# Fitting a Nanobody to HisIE

The starting design is a nanobody that lies across helices and strands of its target, the histidine biosynthesis bifunctional protein HisIE from Actinomycetes.

Target sequence: MSFSLDEVAFDGSGLVPVIVQDVKTKTVLMLGYANKQTLQETIELGQLVFFSRSRNSRWHKGETSGNFLQLEEISFDCDRDSVLALVTPLGPTCHQGSDSCFGDH

Starting nanobody: QVKLEESGGGLVQAGGSLRLSCAASGRTDDIYSMGWFRQTPGKERELVAAINMGSGLPHYADSVKGRFTISRDNAKSTVYLQMNSLKPEDTAVYYCAAITRRPIRRYWGPGTQVTVSS

Predicted starting complex, target first:
């Protein structure tokens, strides 16, 4: 089901979970969170921008490392309270050097 | 569907300038943002510049700030990249990209070669 950004059901903290999947391999790379502003920025840049709950701040994945997550497509679940982002990763997604923060699958 | 076509690439000496254009056709009223990526052999495409088609607010990669300017012409569904003070490290294939609103999806152009000789 196709939804626009304006239809996202953010939670009580103004966040939505973002499942990140490699567009080619279909590997789930990570789970992050976004607010409306960082999700808008994701679409503007074509690269994943999250909201870090631990830092309470904007987090542009790859900004320091160069390991950006290049956005290819966003879809939403039927309740619009979860986001699936299909991406092309520019390098290892996890800071430990693995391709996925969930290990190889 | 959105189709993108780049123009304006070519060979230029270091310190020179080029202007890239990207014309969009198809469902152009659905475009949220447009931008430019570049790719060297063996690497993935990297963001150079992007612009929100509604607000006109631009974003630039740090490596091009102050040298490159992105602009838009909404009447023509076209974006431009003015590239000044070109360096050999700017040599790449430059791809136009667009992201639509419904569905949220990225579209790519076929790319145009930019070569900066020393």
């Amino acid at each position: 089901m196709s939804f626009s950004l304006d239809e996202v059901a953010f939670d009580g903290s103004g966040l939505v979970p973002v499942i990140v999947q490699d567009v080619k391999t279909k590997t789930v790379l990570m789970l992050g969170y976004a607010n409306k502003q960082t999700l808008q920025e994701t679409i503007e840049l074509g690269q994943l921008v999250f909201f870090s709950r631990s830092r309470n701040s904007r987090w542009h994945k790859g900004e320091t490392s160069g390991n950006f997550l290049q956005l290819e497509e966003i879809s939403f679940d039927c309740d619009r309270d979860s986001v699936l982002a299909l991406v092309t990763p520019l390098g290892p997604t996890c800071h430990q050097g693995s391709d996925s923060c969930f290990g190889d699958h | 569907q959105v189709k993108l076509e780049e123009s304006g690439g070519g060979l230029v000496q270091a310190g020179g300038s080029l202007r890239l254009s990207c014309a969009a056709s198809g469902r152009t009223d659905d475009i949220y943002s447009m931008g430019w990526f570049r790719q060297t052999p063996g690497k993935e495409r990297e963001l150079v510049a992007a612009i929100n088609m509604g607000s006109g607010l631009p974003h630039y990669a740090d490596s091009v700030k102050g040298r490159f300017t992105i602009s838009r012409d909404n009447a023509k569904s076209t974006v431009y990249l003015q590239m000044n003070s070109l360096k050999p490290e700017d040599t790449a294939v430059y791809y136009c990209a667009a992201i639509t609103r419904r569905p949220i999806r990225r579209y790519w152009g076929p790319g145009t070669q930019v070569t900066v000789s020393s």

Residues are numbered sequentially along each chain, without an antibody numbering scheme. The nanobody's first two binding loops, CDR1 and CDR2, meet the target helix carrying I43, E44 and L45. The third, CDR3, pairs its backbone with a target strand at E72 and I74, while framework residues reach target Q47, Q70 and L90. All structures and binding effects here are computed, and only experiments could confirm them.

## 1. Y32T

Problem: Binder Y32 in CDR1 rests against target I43 and E44. What happens when a small threonine replaces its ring?

Solution: The candidate is predicted to bind better and becomes the working design. T32 only grazes target I43, so the contacts do not explain the gain.

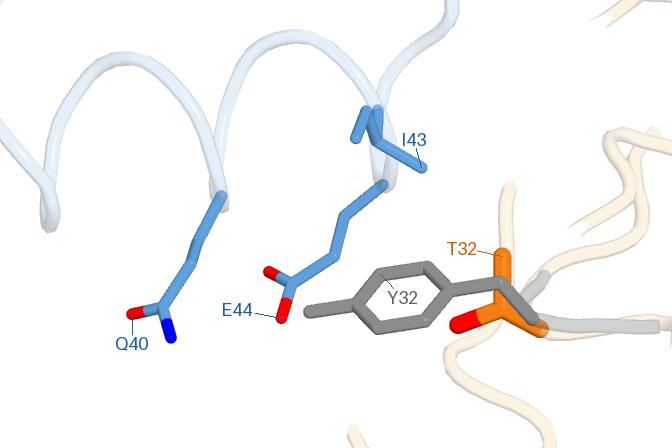
Y32T beside target Q40, I43 and E44, with the old side chain gray, the new one orange and target residues blue. Throughout, dashed lines are the polar contacts of just the one model drawn; some don't hold up in repeat predictions, and the text doesn't count them.

## 2. S33R and R106D

Problem: Binder S33 in CDR1 hydrogen-bonds to the backbone of target I43 and touches E44. In CDR3, R106 hydrogen-bonds to the target backbone at G46 and L71 and pairs main chains with E72. How do arginine at 33 and aspartate at 106 fare?

Solution: Predicted affinity decreases sharply, and no reliable binding pose emerges. Crowding at 33 or lost hydrogen bonds at 106 could be responsible, but this pair cannot separate them.

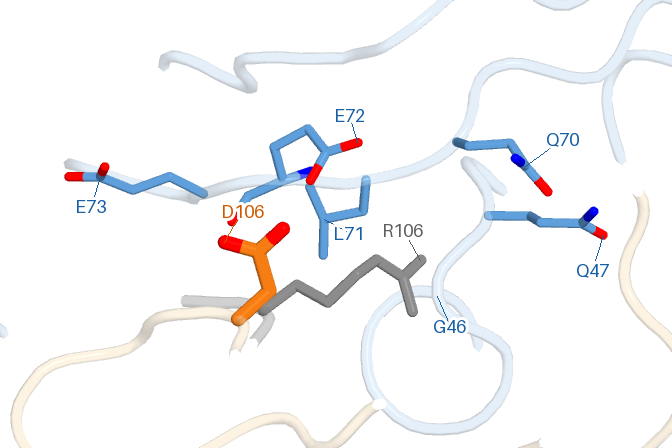
R106D overlaid on the earlier pose, near target G46, L71 and E72.

## 3. R106K

Problem: Lysine keeps the positive charge of binder R106. Can it take over the hydrogen bonds to target G46 and L71?

Solution: This candidate is far inferior by the score and cannot be placed on the target with confidence. Charge alone seems insufficient: arginine's flat guanidinium group can bridge backbone carbonyls in a way that lysine's single amine probably cannot.

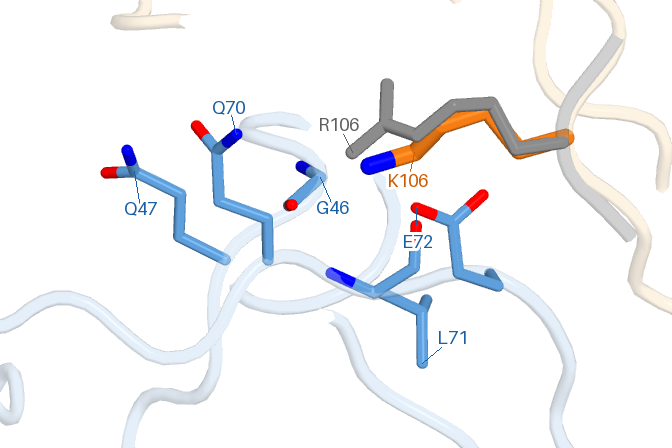
R106K overlaid on the earlier pose, near target G46, Q70 and L71.

## 4. I99V

Problem: Binder I99 in CDR3 leans on target I43. Does it matter that valine is one carbon smaller?

Solution: The mutation is predicted to be very harmful, leaving no dependable pose. Isoleucine may fill this hydrophobic spot so closely that even a small gap is costly.

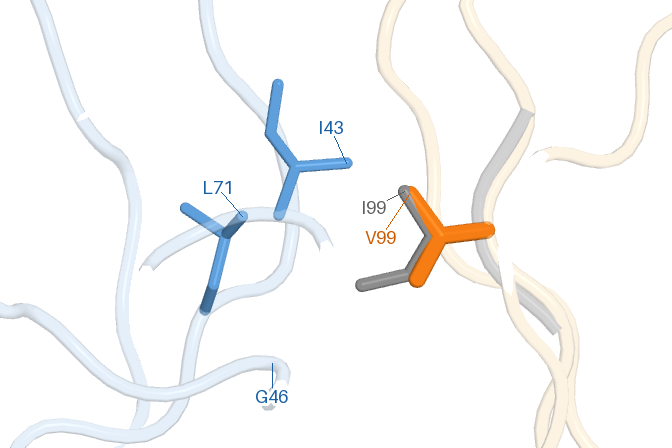
I99V overlaid on the earlier pose, near target I43, G46 and L71.

## 5. T32V and R105S

Problem: Binder T32 brushes target I43, and R105 in CDR3 forms a salt bridge with target E73. What follows when they become valine and serine?

Solution: The candidate is predicted to bind much worse, and its placement is uncertain. Losing the salt bridge is a plausible cause, although neither mutation is tested alone.

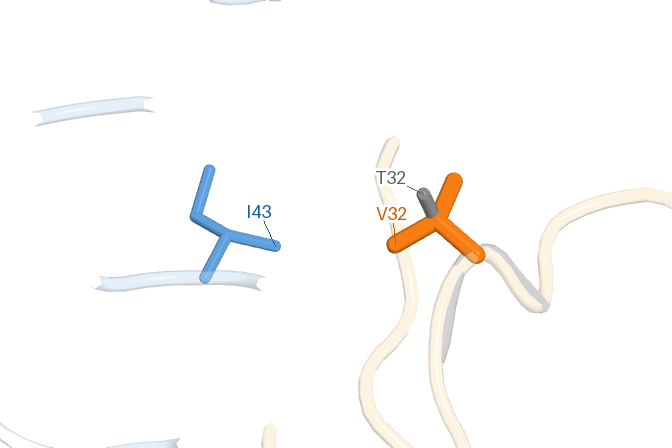
T32V overlaid on the earlier pose, beside target I43.

## 6. N52H and I104K

Problem: Binder N52 in CDR2 hydrogen-bonds to target E44. I104 in CDR3 sits among target L5, I43, I74 and F76, pairing backbones with I74. What do histidine and lysine do in their places?

Solution: Predicted affinity decreases greatly, with no convincing pose. Burying lysine's charge among hydrophobic residues is probably expensive, though histidine may also disturb the bond to target E44.

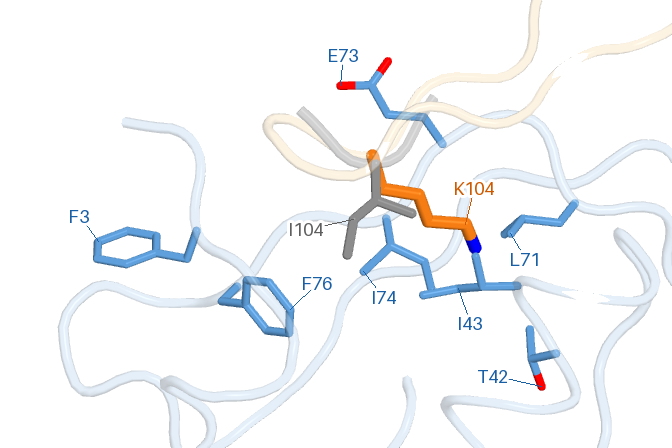
I104K overlaid on the earlier pose, among target I43, I74 and F76.

## 7. S33M

Problem: Binder S33 offers its hydroxyl to the backbone of target I43. How does a longer, nonpolar methionine compare?

Solution: By the score it is far inferior, and no trustworthy complex results. Methionine cannot donate that hydrogen bond and may be too long for the space.

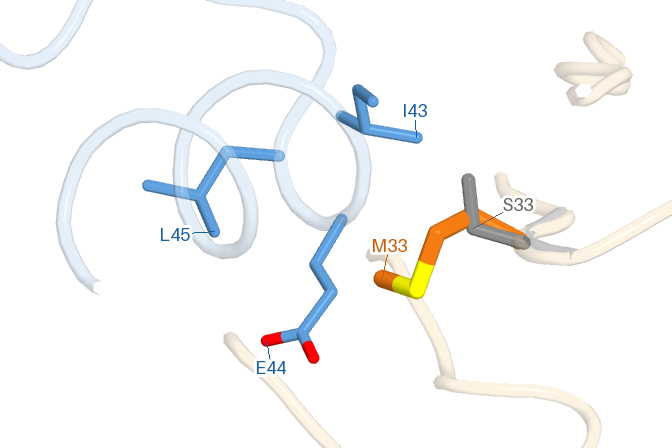
S33M overlaid on the earlier pose, near target I43, E44 and L45.

## 8. R102H

Problem: In the working design, CDR3 residue R102 hydrogen-bonds to target S4 and forms a salt bridge with E7. What does histidine change?

Solution: The candidate is predicted to bind worse. H102 only skims target S2 and S4. Shorter and mostly neutral, it apparently cannot replace arginine's polar contacts.

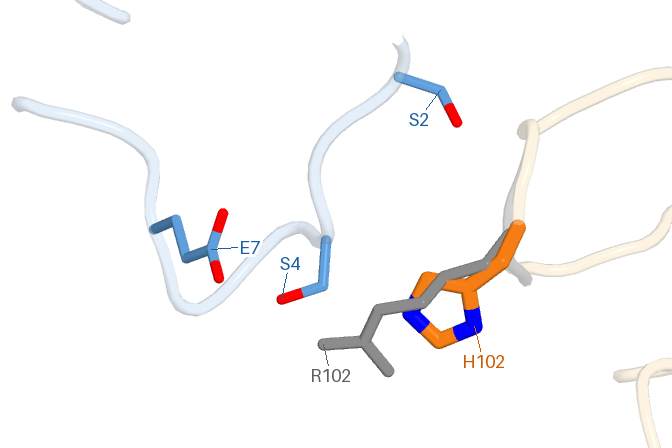
R102H near target S2, S4 and E7.

## 9. A50Y

Problem: Binder A50 in CDR2 makes only faint contact with target E44 and L45. What comes of putting a large tyrosine there?

Solution: The mutation is predicted to be strongly harmful, and the pose becomes unreliable. Light contact need not mean spare room, and the ring probably crowds the target helix.

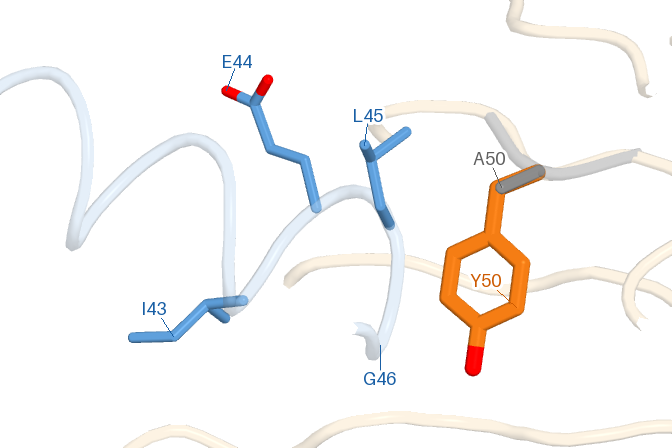
A50Y overlaid on the earlier pose, near target I43 through G46.

## 10. R102Y

Problem: Binder R102 still engages target S4 and E7. Can tyrosine's broad ring stand in for those polar contacts?

Solution: Predicted affinity decreases. Y102 lies against target S2, F3 and S4, but the salt bridge disappears, and binder I104 loses contact with target L5. Together with histidine, this suggests that the charge pairing is worth keeping.

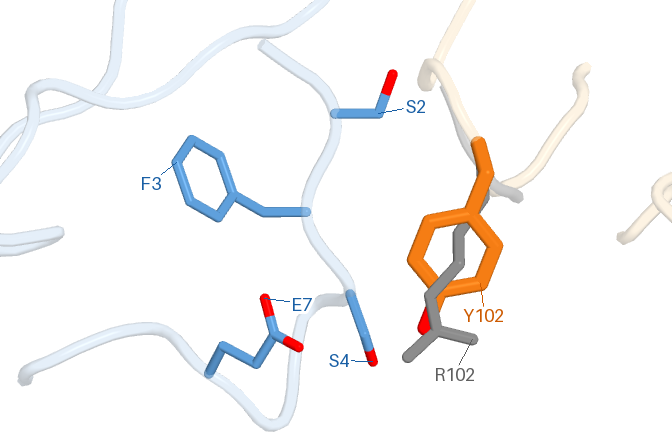
R102Y near target S2, F3, S4 and E7.

## 11. S33E

Problem: Binder S33 bonds to target I43 and lies against target E44. How does glutamate fare here?

Solution: This candidate is predicted to bind far worse and has no well-defined pose. Repulsion from target E44 may contribute, but neutral methionine also fares badly, so size and the missing hydroxyl offer a more general explanation.

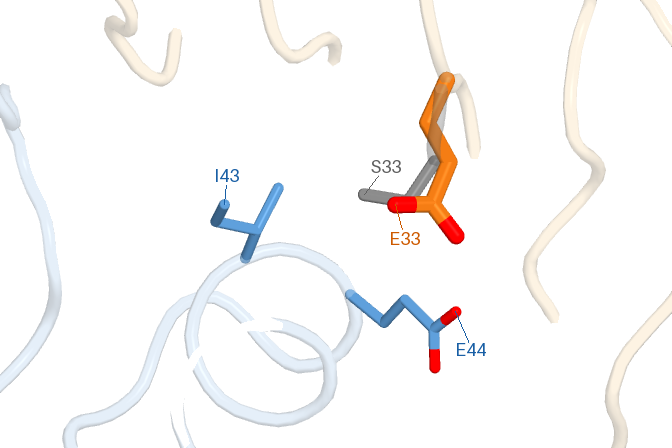
S33E beside target I43 and E44.

## 12. L57R and R101E

Problem: Binder L57 in CDR2 has no consistent target contact, and R101 in CDR3 just reaches target F3 and S4. What results from adding a charge at one and reversing it at the other?

Solution: The pair is superior by the score, and both mutations enter the working design. R57 forms a salt bridge with target E44, while E101 settles against target S4. The new bridge is a plausible contributor, but the credit cannot be divided.

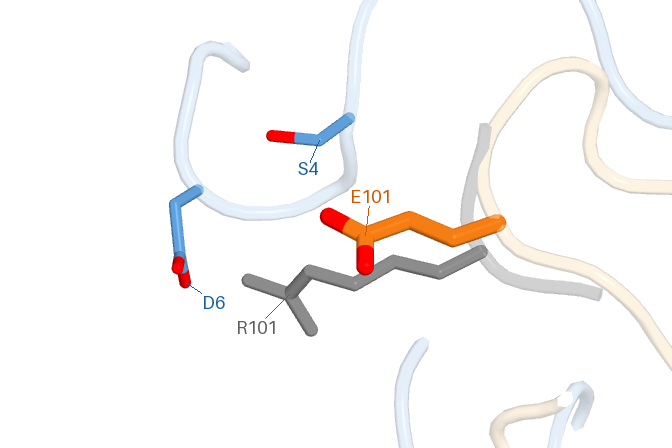
R101E near target S4 and D6.

## 13. I99L

Problem: Binder I99 contacts target I43, and leucine has the same atoms with different branching. Are the two interchangeable?

Solution: Predicted affinity decreases steeply. L99 touches both target I43 and L71, so the contacts alone do not explain the loss. Considered alongside valine, the result suggests that isoleucine's exact shape matters.

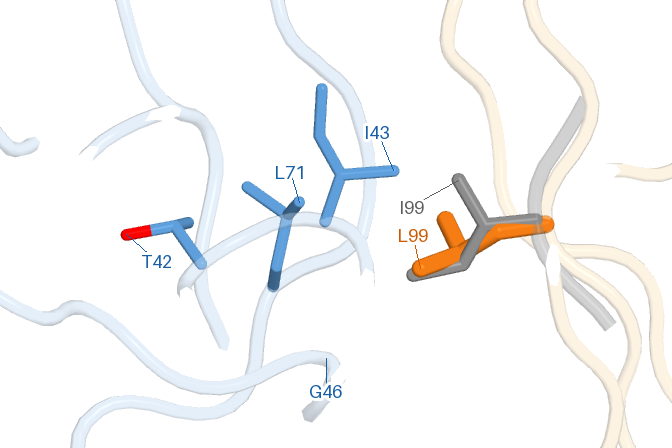
I99L among target T42, I43, G46 and L71.

## 14. T32F

Problem: Binder T32 has only a glancing contact with target I43. What does phenylalanine do in its place?

Solution: The mutation is predicted to be helpful and joins the working design. F32 lies against target Q40, I43 and E44, probably covering the helix more fully than threonine can.

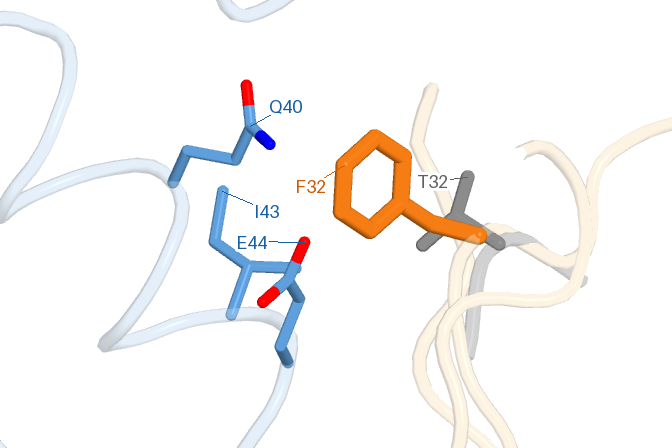
T32F beside target Q40, I43 and E44.

## 15. R105P

Problem: Binder R105 pairs its charge with target E73. What is the effect of a rigid proline here?

Solution: The candidate is predicted to bind much worse, with no credible pose. Proline removes the salt bridge, as serine does in candidate 5, and may also distort the backbone pairing on either side.

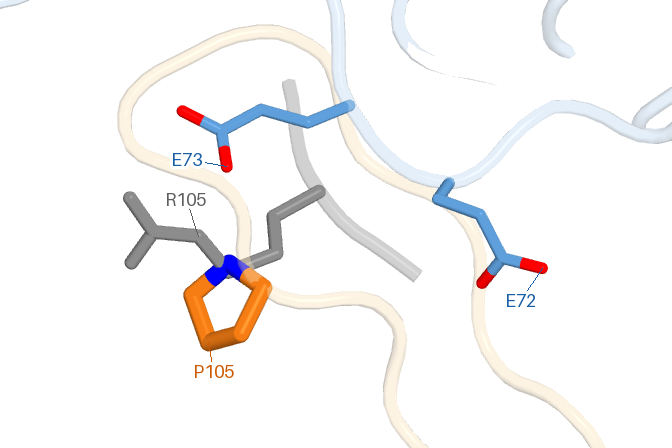
R105P overlaid on the earlier pose, near target E72 and E73.

## 16. A50H

Problem: Binder A50 sits just within reach of target E44 and L45. How does histidine, a smaller ring than tyrosine, fit?

Solution: It is far inferior by the score. H50 touches both residues and hydrogen-bonds to the backbone of target E44. However, binder H59 loses its hydrogen bond to that glutamate, and binder E101 leaves target S4. As with tyrosine, added bulk probably disturbs the surrounding fit.

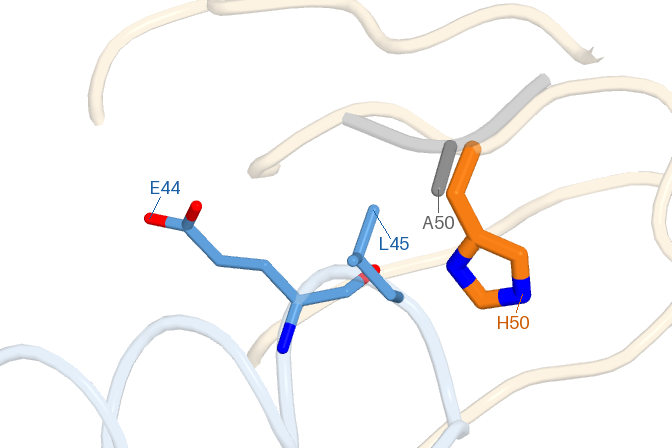
A50H beside target E44 and L45.

## 17. F32Y

Problem: Binder F32 covers target Q40, I43 and E44. What does adding a hydroxyl to its ring change?

Solution: Predicted affinity is essentially unchanged, and the working design keeps F32. Y32 contacts target L5 and I43, so either ring seems to serve. Tyrosine trails threonine in candidate 1, which suggests that its value depends on the intervening mutations at 57 and 101.

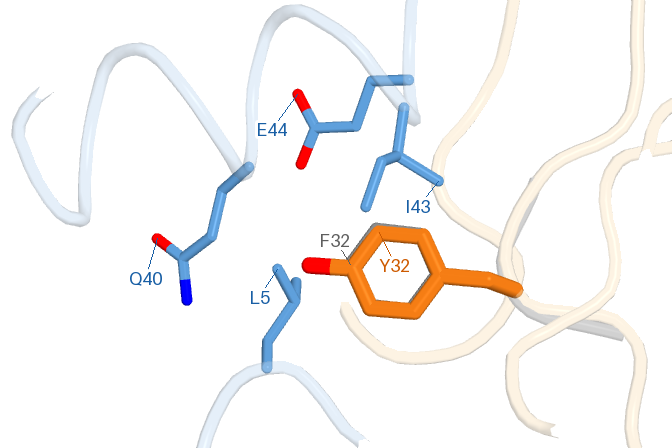
F32Y near target L5, Q40, I43 and E44.

## What HisIE wants from a binder

The best design overall is candidate 14. It differs from the start by Y32F, L57R and R101E, and is predicted to bind far better.

Final nanobody: QVKLEESGGGLVQAGGSLRLSCAASGRTDDIFSMGWFRQTPGKERELVAAINMGSGRPHYADSVKGRFTISRDNAKSTVYLQMNSLKPEDTAVYYCAAITERPIRRYWGPGTQVTVSS

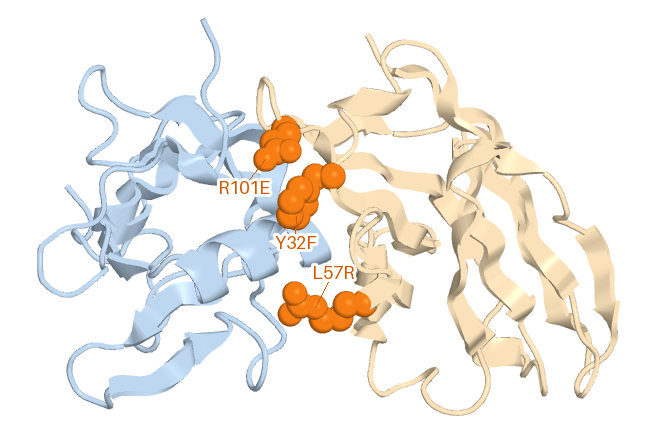
The final complex, with the target pale blue, the binder pale orange and side chains that differ from the start as orange spheres.

The predictions favor a CDR3 that pairs with the target strand and keeps specific side chains: isoleucine at 99 against target I43, a hydrophobic residue at 104 beside target I74 and F76, and arginine at 106 to bond with the target backbone. Arginines at 102 and 105 complement target E7 and E73. The evidence for 104 rests on its contacts and a double mutation, so it is less direct.

Along the target helix, they favor small binder residues, serine at 33 and alanine at 50, with N52, R57 and H59 as polar partners for target E44. Binder position 32 is more tolerant, accepting phenylalanine or tyrosine in the final setting.

They disfavor bulk at binder positions 33 and 50, loss of arginine at 102, proline at 105 and probably a buried charge at 104. Even conservative mutations at 99 and 106 carry a large predicted cost.